Biochemist: A phenylalanine on a strand of ErpA, the iron-sulfur cluster insertion protein of Psychromonas ingrahamii, offers both its ring and its backbone to a binder. Ours is a nanobody, numbered sequentially along the chain rather than by an antibody scheme.

The target is: MTSEVQVEVAMPIYFSDSAANKVKGLIAEEENPNMKLRVYVTGGGCSGFSYGFTFAETANEDDTKIENAGVTLLVDPMSLQYLVGGTVDYTNGLEGSRFFVNNPNATATCGCGSSFSM

The starting nanobody is: QVQLQESGGGLVQAGGSLRLSCAASGATFGINLMGWYRQAPGKEREFVATIDRDRGTNYADSVKGRFTISRDNAKNTVYLQMNSLKPEDTAVYYCAASEDLGASLEGTGGGYDYWGQGTQVTVSS

Here is the predicted structure of the unmutated complex.
């Protein structure tokens, strides 16, 4: 008997339902089905690194792609090392409506939650 | 690439009102935060107000209750209604926009990708 154990593939980074559904809504609003969400890390911020988010219409050959709800999240190879184990999520909270990263590997974050250190 | 064009500045008496507009053109589909900053002569540029695509807002304490930011997403235009103007409000007002879909309403330190050329507001006593 073959039992297909659903191997929980440790995704390098998780793309939450909340974030994916928000991107899906923005794709519909802009009428651009090729839009993808890109998360990236740059130097700067109060803790040394910052997360950022932008739209991309195409993937680079070496991007990591994560799919959820028919929507694609892209991460470049340099940024990926800072994002492994993290979750891209979306909030409608008091800080406004925005994408953010919940990264359990960060050793410190700024009070605003946009900067981190490793 | 996004271009921002402010309008609506001018000379007004204390207690008066002005409405600033900022129209965004170009590849605007990735813009979430838009906001207003101002710079008075001899001072550093300071935060005034910001608004996100879902119309969440944040204001500097010095303008709360007097200024209102709003936006028309269909026109990619942000407005600043300025009431009860004081001489201290005299400044060049700059529109700003961010391509960073993760930028926070509470992040007021300027991480904006695009800036307008500014419009002068002068409040006479």
């Amino acid at each position: 008997m073959t039992s297909e154990v659903q191997v929980e593939v440790a995704m390098p980074i998780y793309f939450s339902d909340s974030a994916a559904n928000k991107v899906k809504g923005l794709i519909a609003e802009e009428e651009n089905p090729n839009m993808k969400l890109r998360v990236y890390v740059t130097g700067g911020g109060c803790s040394g690194f910052s997360y950022g988010f932008t739209f991309a219409e195409t993937a680079n050959e070496d991007d990591t792609k994560i799919e959820n709800a028919g929507v694609t999240l892209l991460v470049d190879p340099m940024s990926l090392q800072y994002l492994v184990g993290g979750t891209v999520d979306y909030t409608n909270g008091l800080e406004g409506s925005r994408f953010f990263v919940n990264n359990p590997n960060a050793t410190a974050t700024c009070g605003c939650g946009s900067s981190f250190s490793m | 690439q996004v271009q921002l064009q402010e309008s609506g500045g001018g000379l007004v008496q204390a207690g008066g009102s002005l409405r600033l507009s900022c129209a965004a053109s170009g590849a605007t589909f990735g813009i979430n935060l838009m906001g207003w900053y101002r710079q008075a002569p001899g001072k550093e540029r300071e935060f005034v107000a910001t608004i996100d695509r879902d119309r969440g807002t944040n204001y500097a304490d010095s303008v709360k209750g007097r200024f209102t930011i709003s936006r028309d997403n269909a026109k990619n235009t942000v407005y600043l209604q300025m009431n009860s103007l004081k001489p201290e409000d005299t400044a060049v007002y700059y529109c700003a926009a961010s391509e960073d879909l993760g930028a926070s309403l509470e992040g007021t330190g300027g991480g904006y990708d695009y800036w307008g050329q500014g419009t002068q507001v002068t409040v006479s006593s």

How do they meet?

Structural biologist: That residue is target Phe53, which the nanobody's CDR3 loop contacts. CDR1 lies by target Met35 and Phe55, while CDR2 faces a helix and target Ser97. These structures and all effects on binding are presumably sensible estimates from a structure prediction model, not measurements.

Biochemist: The starting design is our current lead, then. What does p.Arg53Asn do in CDR2?

Structural biologist: It is predicted to diminish binding. Binder Arg53 rests against target Leu26 and forms salt bridges with Glu29 and Glu30 on the same helix. Asparagine makes no lasting contact, probably because it is too short. The hydrogen bond from the backbone of binder Gly102 to target Arg98 also goes. Arginine stays.

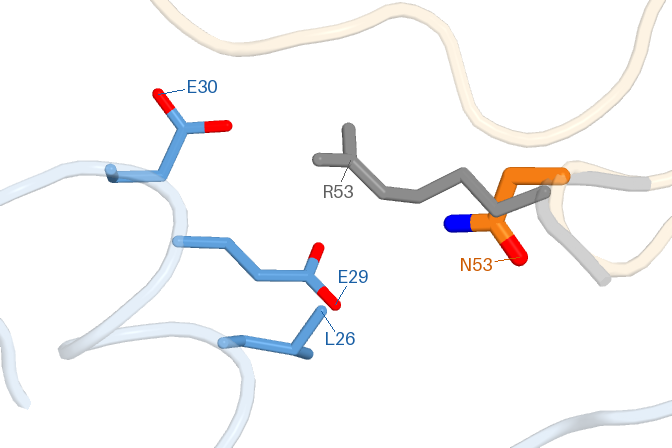
Binder p.Arg53Asn, with the old side chain in gray, the new one in orange, and target Leu26, Glu29 and Glu30 in blue. The close-ups each come from a single predicted structure, whose polar contacts are dashed; some don't hold up in repeat predictions, and the text doesn't count them.

Biochemist: What about p.Asp100Met in CDR3?

Structural biologist: The modelled interaction gets much weaker. Binder Asp100 hydrogen-bonds to the backbone of target Phe53, whereas the methionine mutant cannot be placed reliably on the target. Methionine is a poor hydrogen-bond partner, which may be the reason.

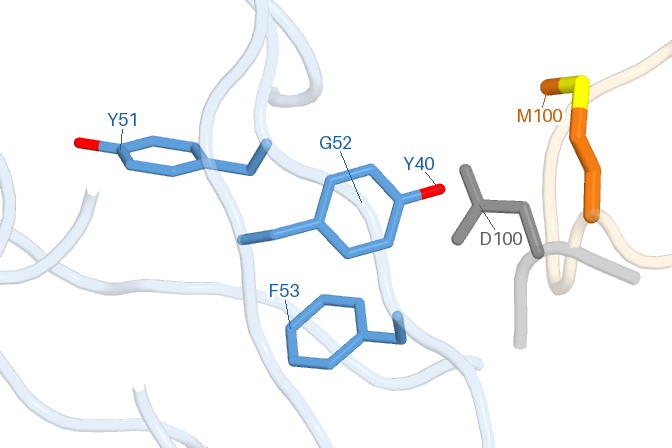
Binder p.Asp100Met beside target Tyr40, Tyr51, Gly52 and Phe53.

Biochemist: And p.Asp100Glu at the same position?

Structural biologist: This is also predicted to diminish binding, though less severely. Glutamate keeps the charge, yet the mutant's placement is uncertain. Its extra methylene may spoil the geometry of the bond to target Phe53, so charge alone seems insufficient.

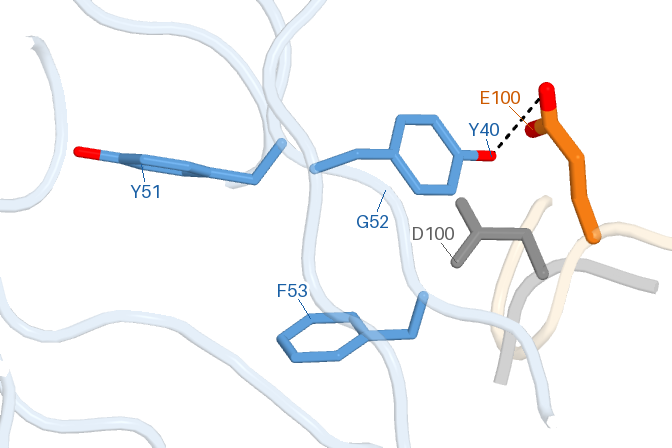
Binder p.Asp100Glu with target Tyr40, Tyr51, Gly52 and Phe53.

Biochemist: How does the neighbouring p.Leu101Pro fare?

Structural biologist: It makes the modelled interaction far weaker. Binder Leu101 pairs its backbone with those of target Phe53 and Phe99, and nestles among these residues, Thr54 and Phe55. The mutant has no dependable docking arrangement. Proline lacks an amide hydrogen and restricts the backbone, so it plausibly disrupts both pairing and packing.

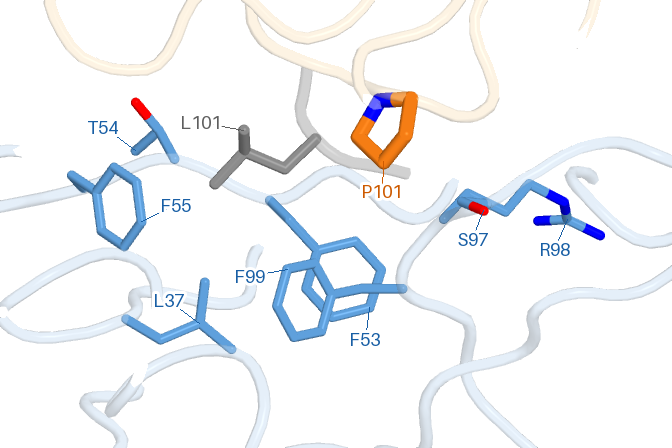
Binder p.Leu101Pro laid onto the earlier design's pose, near target Phe53, Thr54, Phe55 and Phe99.

Biochemist: Further along CDR3, what happens with p.Ala103Val?

Structural biologist: Predicted binding diminishes sharply. Binder Ala103 only grazes target Arg98, and the valine mutant yields no trustworthy complex. The contacts don't explain so large an effect.

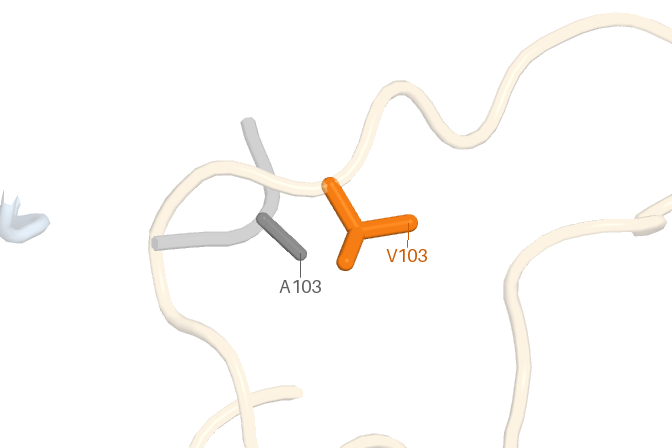
Binder p.Ala103Val laid onto the earlier design's pose, with no target residue close enough to draw.

Biochemist: What does p.Asp100Ser give?

Structural biologist: A much weaker modelled interaction, with no clear binding arrangement. Serine can form hydrogen bonds, but may fall short of the target Phe53 backbone that aspartate reaches. Together with methionine and glutamate, it suggests that both length and polarity matter here.

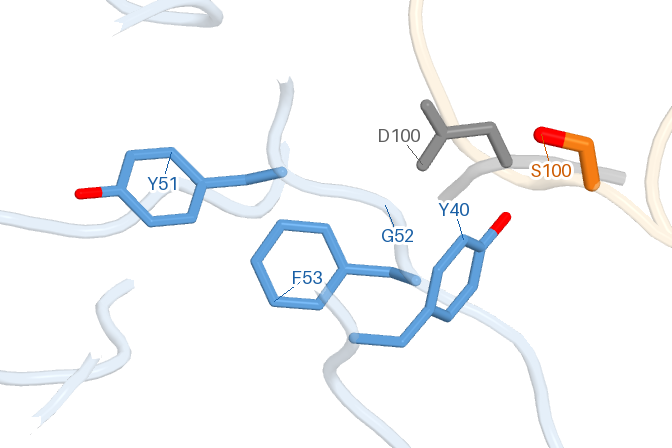
Binder p.Asp100Ser near target Tyr40, Tyr51, Gly52 and Phe53.

Biochemist: Suppose p.Arg53Lys in CDR2 comes with p.Leu105Asn in CDR3?

Structural biologist: The pair is predicted to diminish binding. Lysine keeps the salt bridge to target Glu30 but loses Glu29 and Leu26. Binder Leu105 lies against target Glu95 and Gly96, with a main-chain hydrogen bond to Glu95, while asparagine merely brushes them. Binder Gly102 also loses its bond to target Arg98. Either mutation could be responsible, and neither is kept.

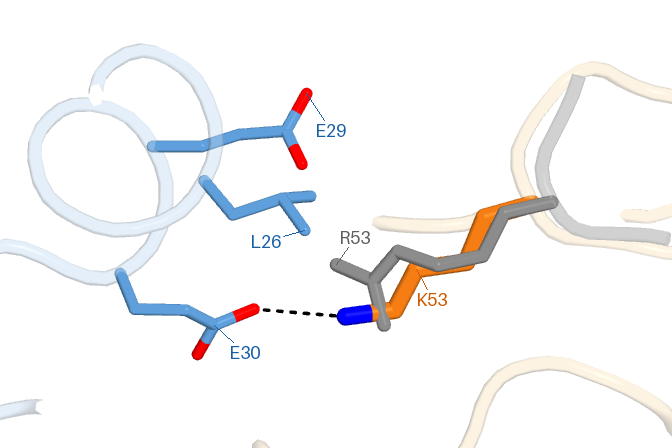
Binder p.Arg53Lys facing target Leu26, Glu29 and Glu30.

Biochemist: What is the effect of p.Ser104Asn in CDR3?

Structural biologist: The modelled interaction becomes far weaker. Binder Ser104 has only marginal contact with target Glu95 and Arg98, and the mutant's position is unresolved, so the contacts offer no explanation. The starting design remains the current lead.

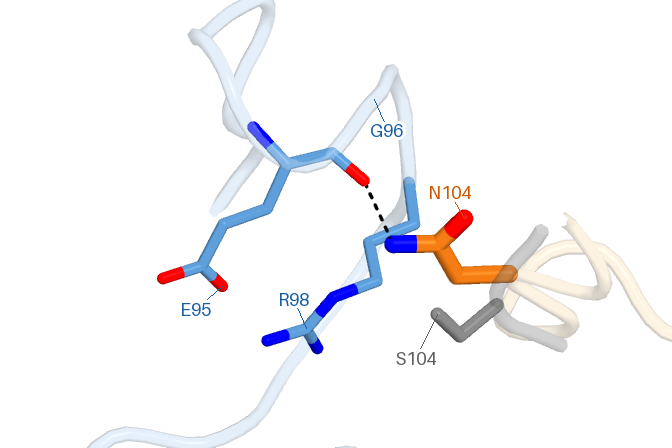
Binder p.Ser104Asn beside target Glu95, Gly96 and Arg98.

Biochemist: How about p.Phe29Trp in CDR1 together with p.Asp100Asn?

Structural biologist: This mutant is predicted to boost binding and becomes the current lead. Binder Phe29 sits against target Glu30, Met35 and Phe55; the larger tryptophan covers Met35, Phe55, Ala56 and Glu57. Binder Asn100, about the size of aspartate, preserves the bond to the target Phe53 backbone and adds contact with Gly52. Binder Gly102 loses its bond to target Arg98. This comparison alone cannot divide the credit between the mutations.

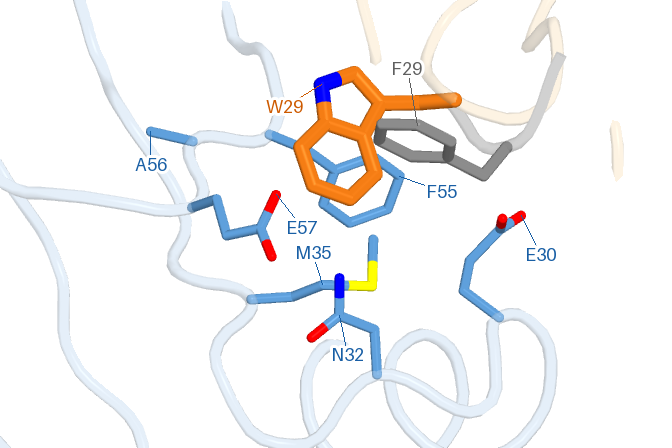
Binder p.Phe29Trp among target Glu30, Met35, Phe55, Ala56 and Glu57.

Biochemist: On that background, what does p.Glu106Thr do in CDR3?

Structural biologist: The modelled interaction gets stronger, so threonine is carried forward. The glutamate only skims target Leu94 and Glu95, and threonine hardly meets Glu95. Elsewhere, binder Ser104 now settles against target Glu95, and binder Thr108 against target Cys112. Removing a negative charge near an acidic target residue may let the loop sit closer.

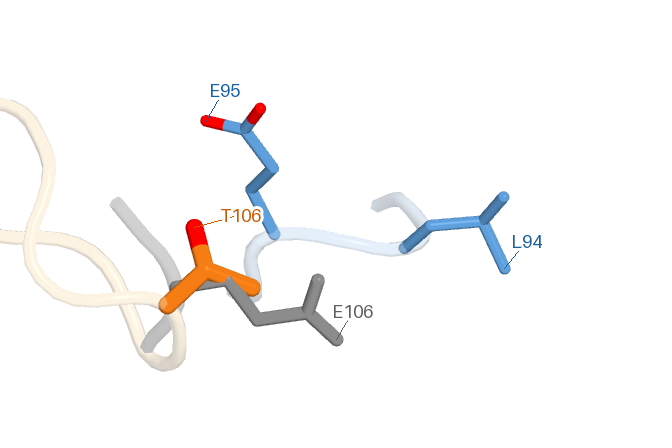
Binder p.Glu106Thr near target Leu94 and Glu95.

Biochemist: And p.Trp29Phe, which restores the original CDR1 residue?

Structural biologist: That is predicted to diminish binding. Phenylalanine retains target Glu30, Met35 and Phe55 but misses Asn32 and Glu57, which tryptophan reaches in the current lead. Binder Gly30 loses its backbone bond to target Glu30, and binder Arg53 leaves target Leu26. This mutant isolates position 29 and suggests that the broader ring fits the patch better. Tryptophan stays.

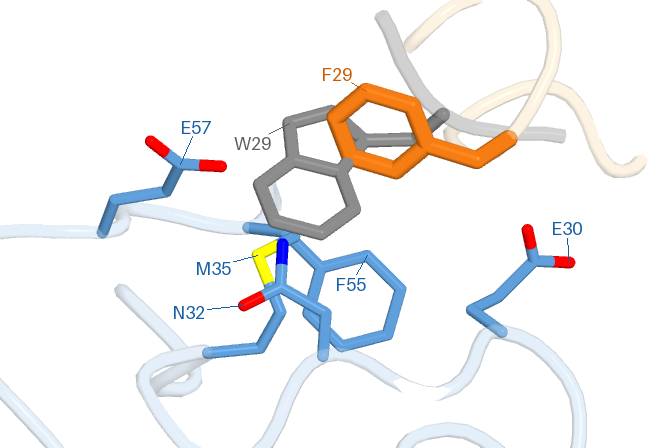
Binder p.Trp29Phe with target Glu30, Asn32, Met35, Phe55 and Glu57.

Biochemist: What comes of combining p.Asn100Asp and p.Thr108Pro in CDR3?

Structural biologist: Predicted binding is essentially unchanged, and the current lead stands. Aspartate and asparagine both bond to the target Phe53 backbone. Proline keeps threonine's contact with target Cys112 but not its hydrogen bond to Glu95, and binder Ser104 loses its packing there too. Both mutations seem tolerated, although opposing effects could cancel.

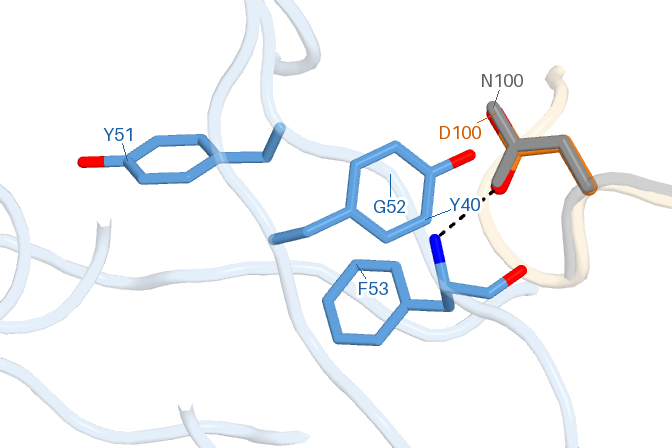
Binder p.Asn100Asp beside target Tyr40, Tyr51, Gly52 and Phe53.

Biochemist: In CDR2, how does p.Gly56Asn fare?

Structural biologist: It is predicted to boost binding and joins the current lead. Binder Gly56 has no persistent target contact, whereas asparagine hydrogen-bonds to target Asn92 and leans on Gly96. A polar side chain apparently takes up an unused part of the surface, outweighing the lost contact between binder Thr108 and target Cys112.

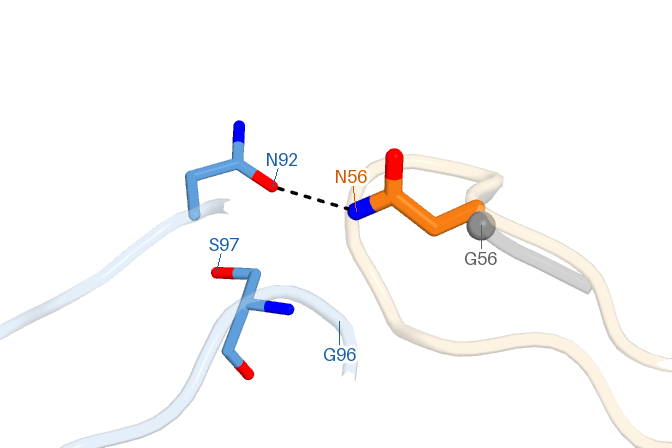
Binder p.Gly56Asn facing target Asn92, Gly96 and Ser97.

Biochemist: What about p.Asp54Met in the same loop?

Structural biologist: The modelled interaction gets much weaker. Binder Asp54 forms a salt bridge with target Lys22 and hydrogen bonds with Tyr90 and Ser97. Methionine only rests against Lys22 and Ser97. Some contacts appear elsewhere, but binder Trp29 and Gly30 let go of target Glu30, and binder Arg53 loses its bridge to target Glu29. Aspartate's polar network seems well worth its proximity to that negatively charged Glu29, and it stays.

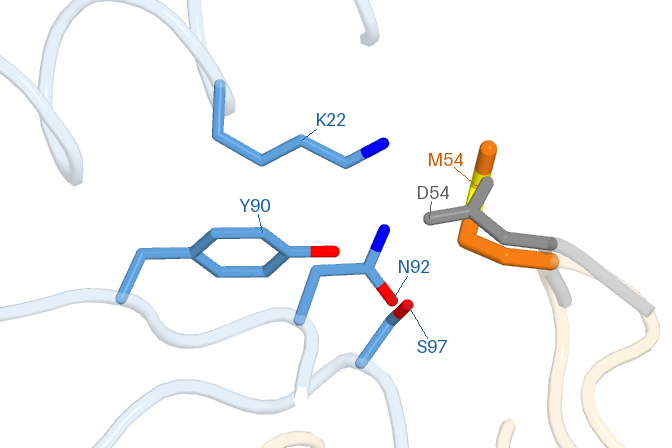
Binder p.Asp54Met among target Lys22, Tyr90, Asn92 and Ser97.

Biochemist: What happens with p.Leu105His in CDR3?

Structural biologist: It is predicted to diminish binding greatly. Leucine's packing against target Glu95 and Gly96 disappears, along with its main-chain bond to Glu95, and histidine finds no stable partner. The nanobody shifts, rearranging its CDR1 contacts. Leucine, which is retained, may hold this stretch of backbone in place, consistent with the contacts lost by asparagine here.

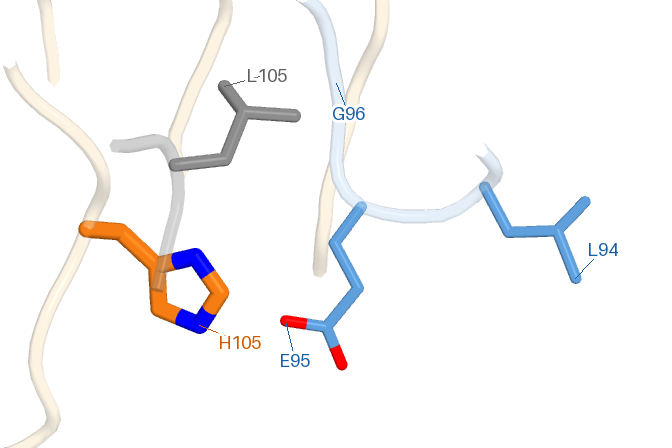
Binder p.Leu105His near target Leu94, Glu95 and Gly96.

Biochemist: And p.Arg53Tyr in CDR2?

Structural biologist: The modelled interaction holds about level, so the current lead keeps arginine. Tyrosine still lies against target Leu26 and replaces the salt bridges to Glu29 and Glu30 with hydrogen bonds. Positive charge therefore appears optional, provided the side chain can pack against the helix and reach its glutamates with a polar tip.

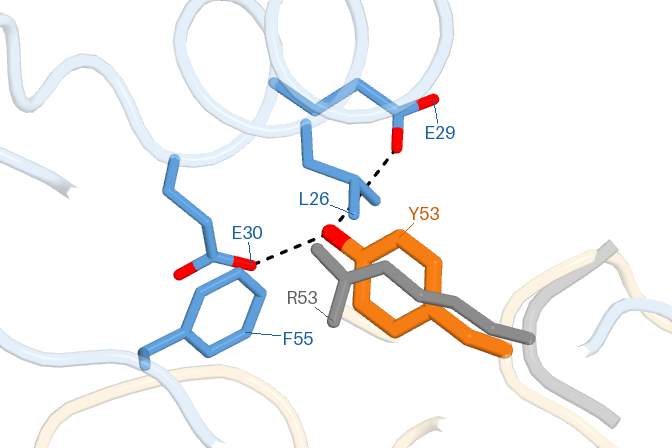
Binder p.Arg53Tyr with target Leu26, Glu29, Glu30 and Phe55.

Biochemist: What does p.Asp54Gly do next door?

Structural biologist: It leaves the modelled interaction far weaker. Glycine gives up aspartate's links to target Lys22 and Tyr90 and scarcely reaches Ser97. Binder Asn56 gains a hydrogen bond to that serine, but binder Trp29 and Gly30 lose target Glu30. As with methionine, the missing carboxylate is the likely cause.

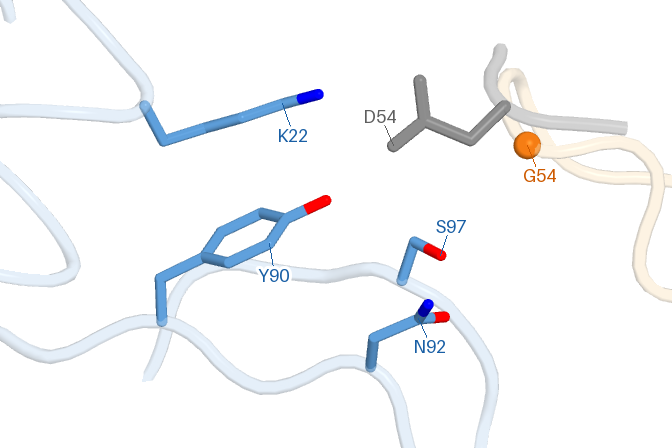
Binder p.Asp54Gly beside target Lys22, Tyr90, Asn92 and Ser97.

Biochemist: Which design ranks highest overall?

Structural biologist: The current lead, carrying p.Phe29Trp, p.Gly56Asn, p.Asp100Asn and p.Glu106Thr. Its modelled interaction is far stronger than the starting design's, and its interface is predicted with confidence.

Its sequence is: QVQLQESGGGLVQAGGSLRLSCAASGATWGINLMGWYRQAPGKEREFVATIDRDRNTNYADSVKGRFTISRDNAKNTVYLQMNSLKPEDTAVYYCAASENLGASLTGTGGGYDYWGQGTQVTVSS

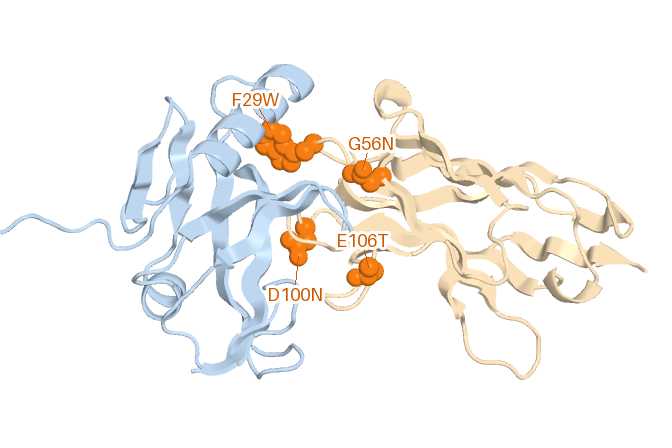
The whole final complex, with the target in pale blue, the binder in pale orange, and side chains that differ from the start as orange spheres.

Biochemist: So what does this target want from a binder?

Structural biologist: The predictions favor a CDR3 that bonds to the target's backbone, with binder Leu101 against target Phe53 and Phe99, and binder Leu105 against target Glu95 and Gly96. Binder position 100 suits asparagine or aspartate, and position 106 prefers neutral threonine to glutamate.

In CDR1, they favor tryptophan at 29, spread over target Met35 and Phe55. In CDR2, they favor arginine or tyrosine at 53 for the helix, aspartate at 54 for target Lys22, Tyr90 and Ser97, and asparagine at 56 for target Asn92.

On the binder, they argue against a short side chain at 53, losing the carboxylate at 54, longer or shorter residues at 100, proline at 101 and histidine at 105. They also disfavor valine at 103 and asparagine at 104, even though the small residues there make little contact with the target.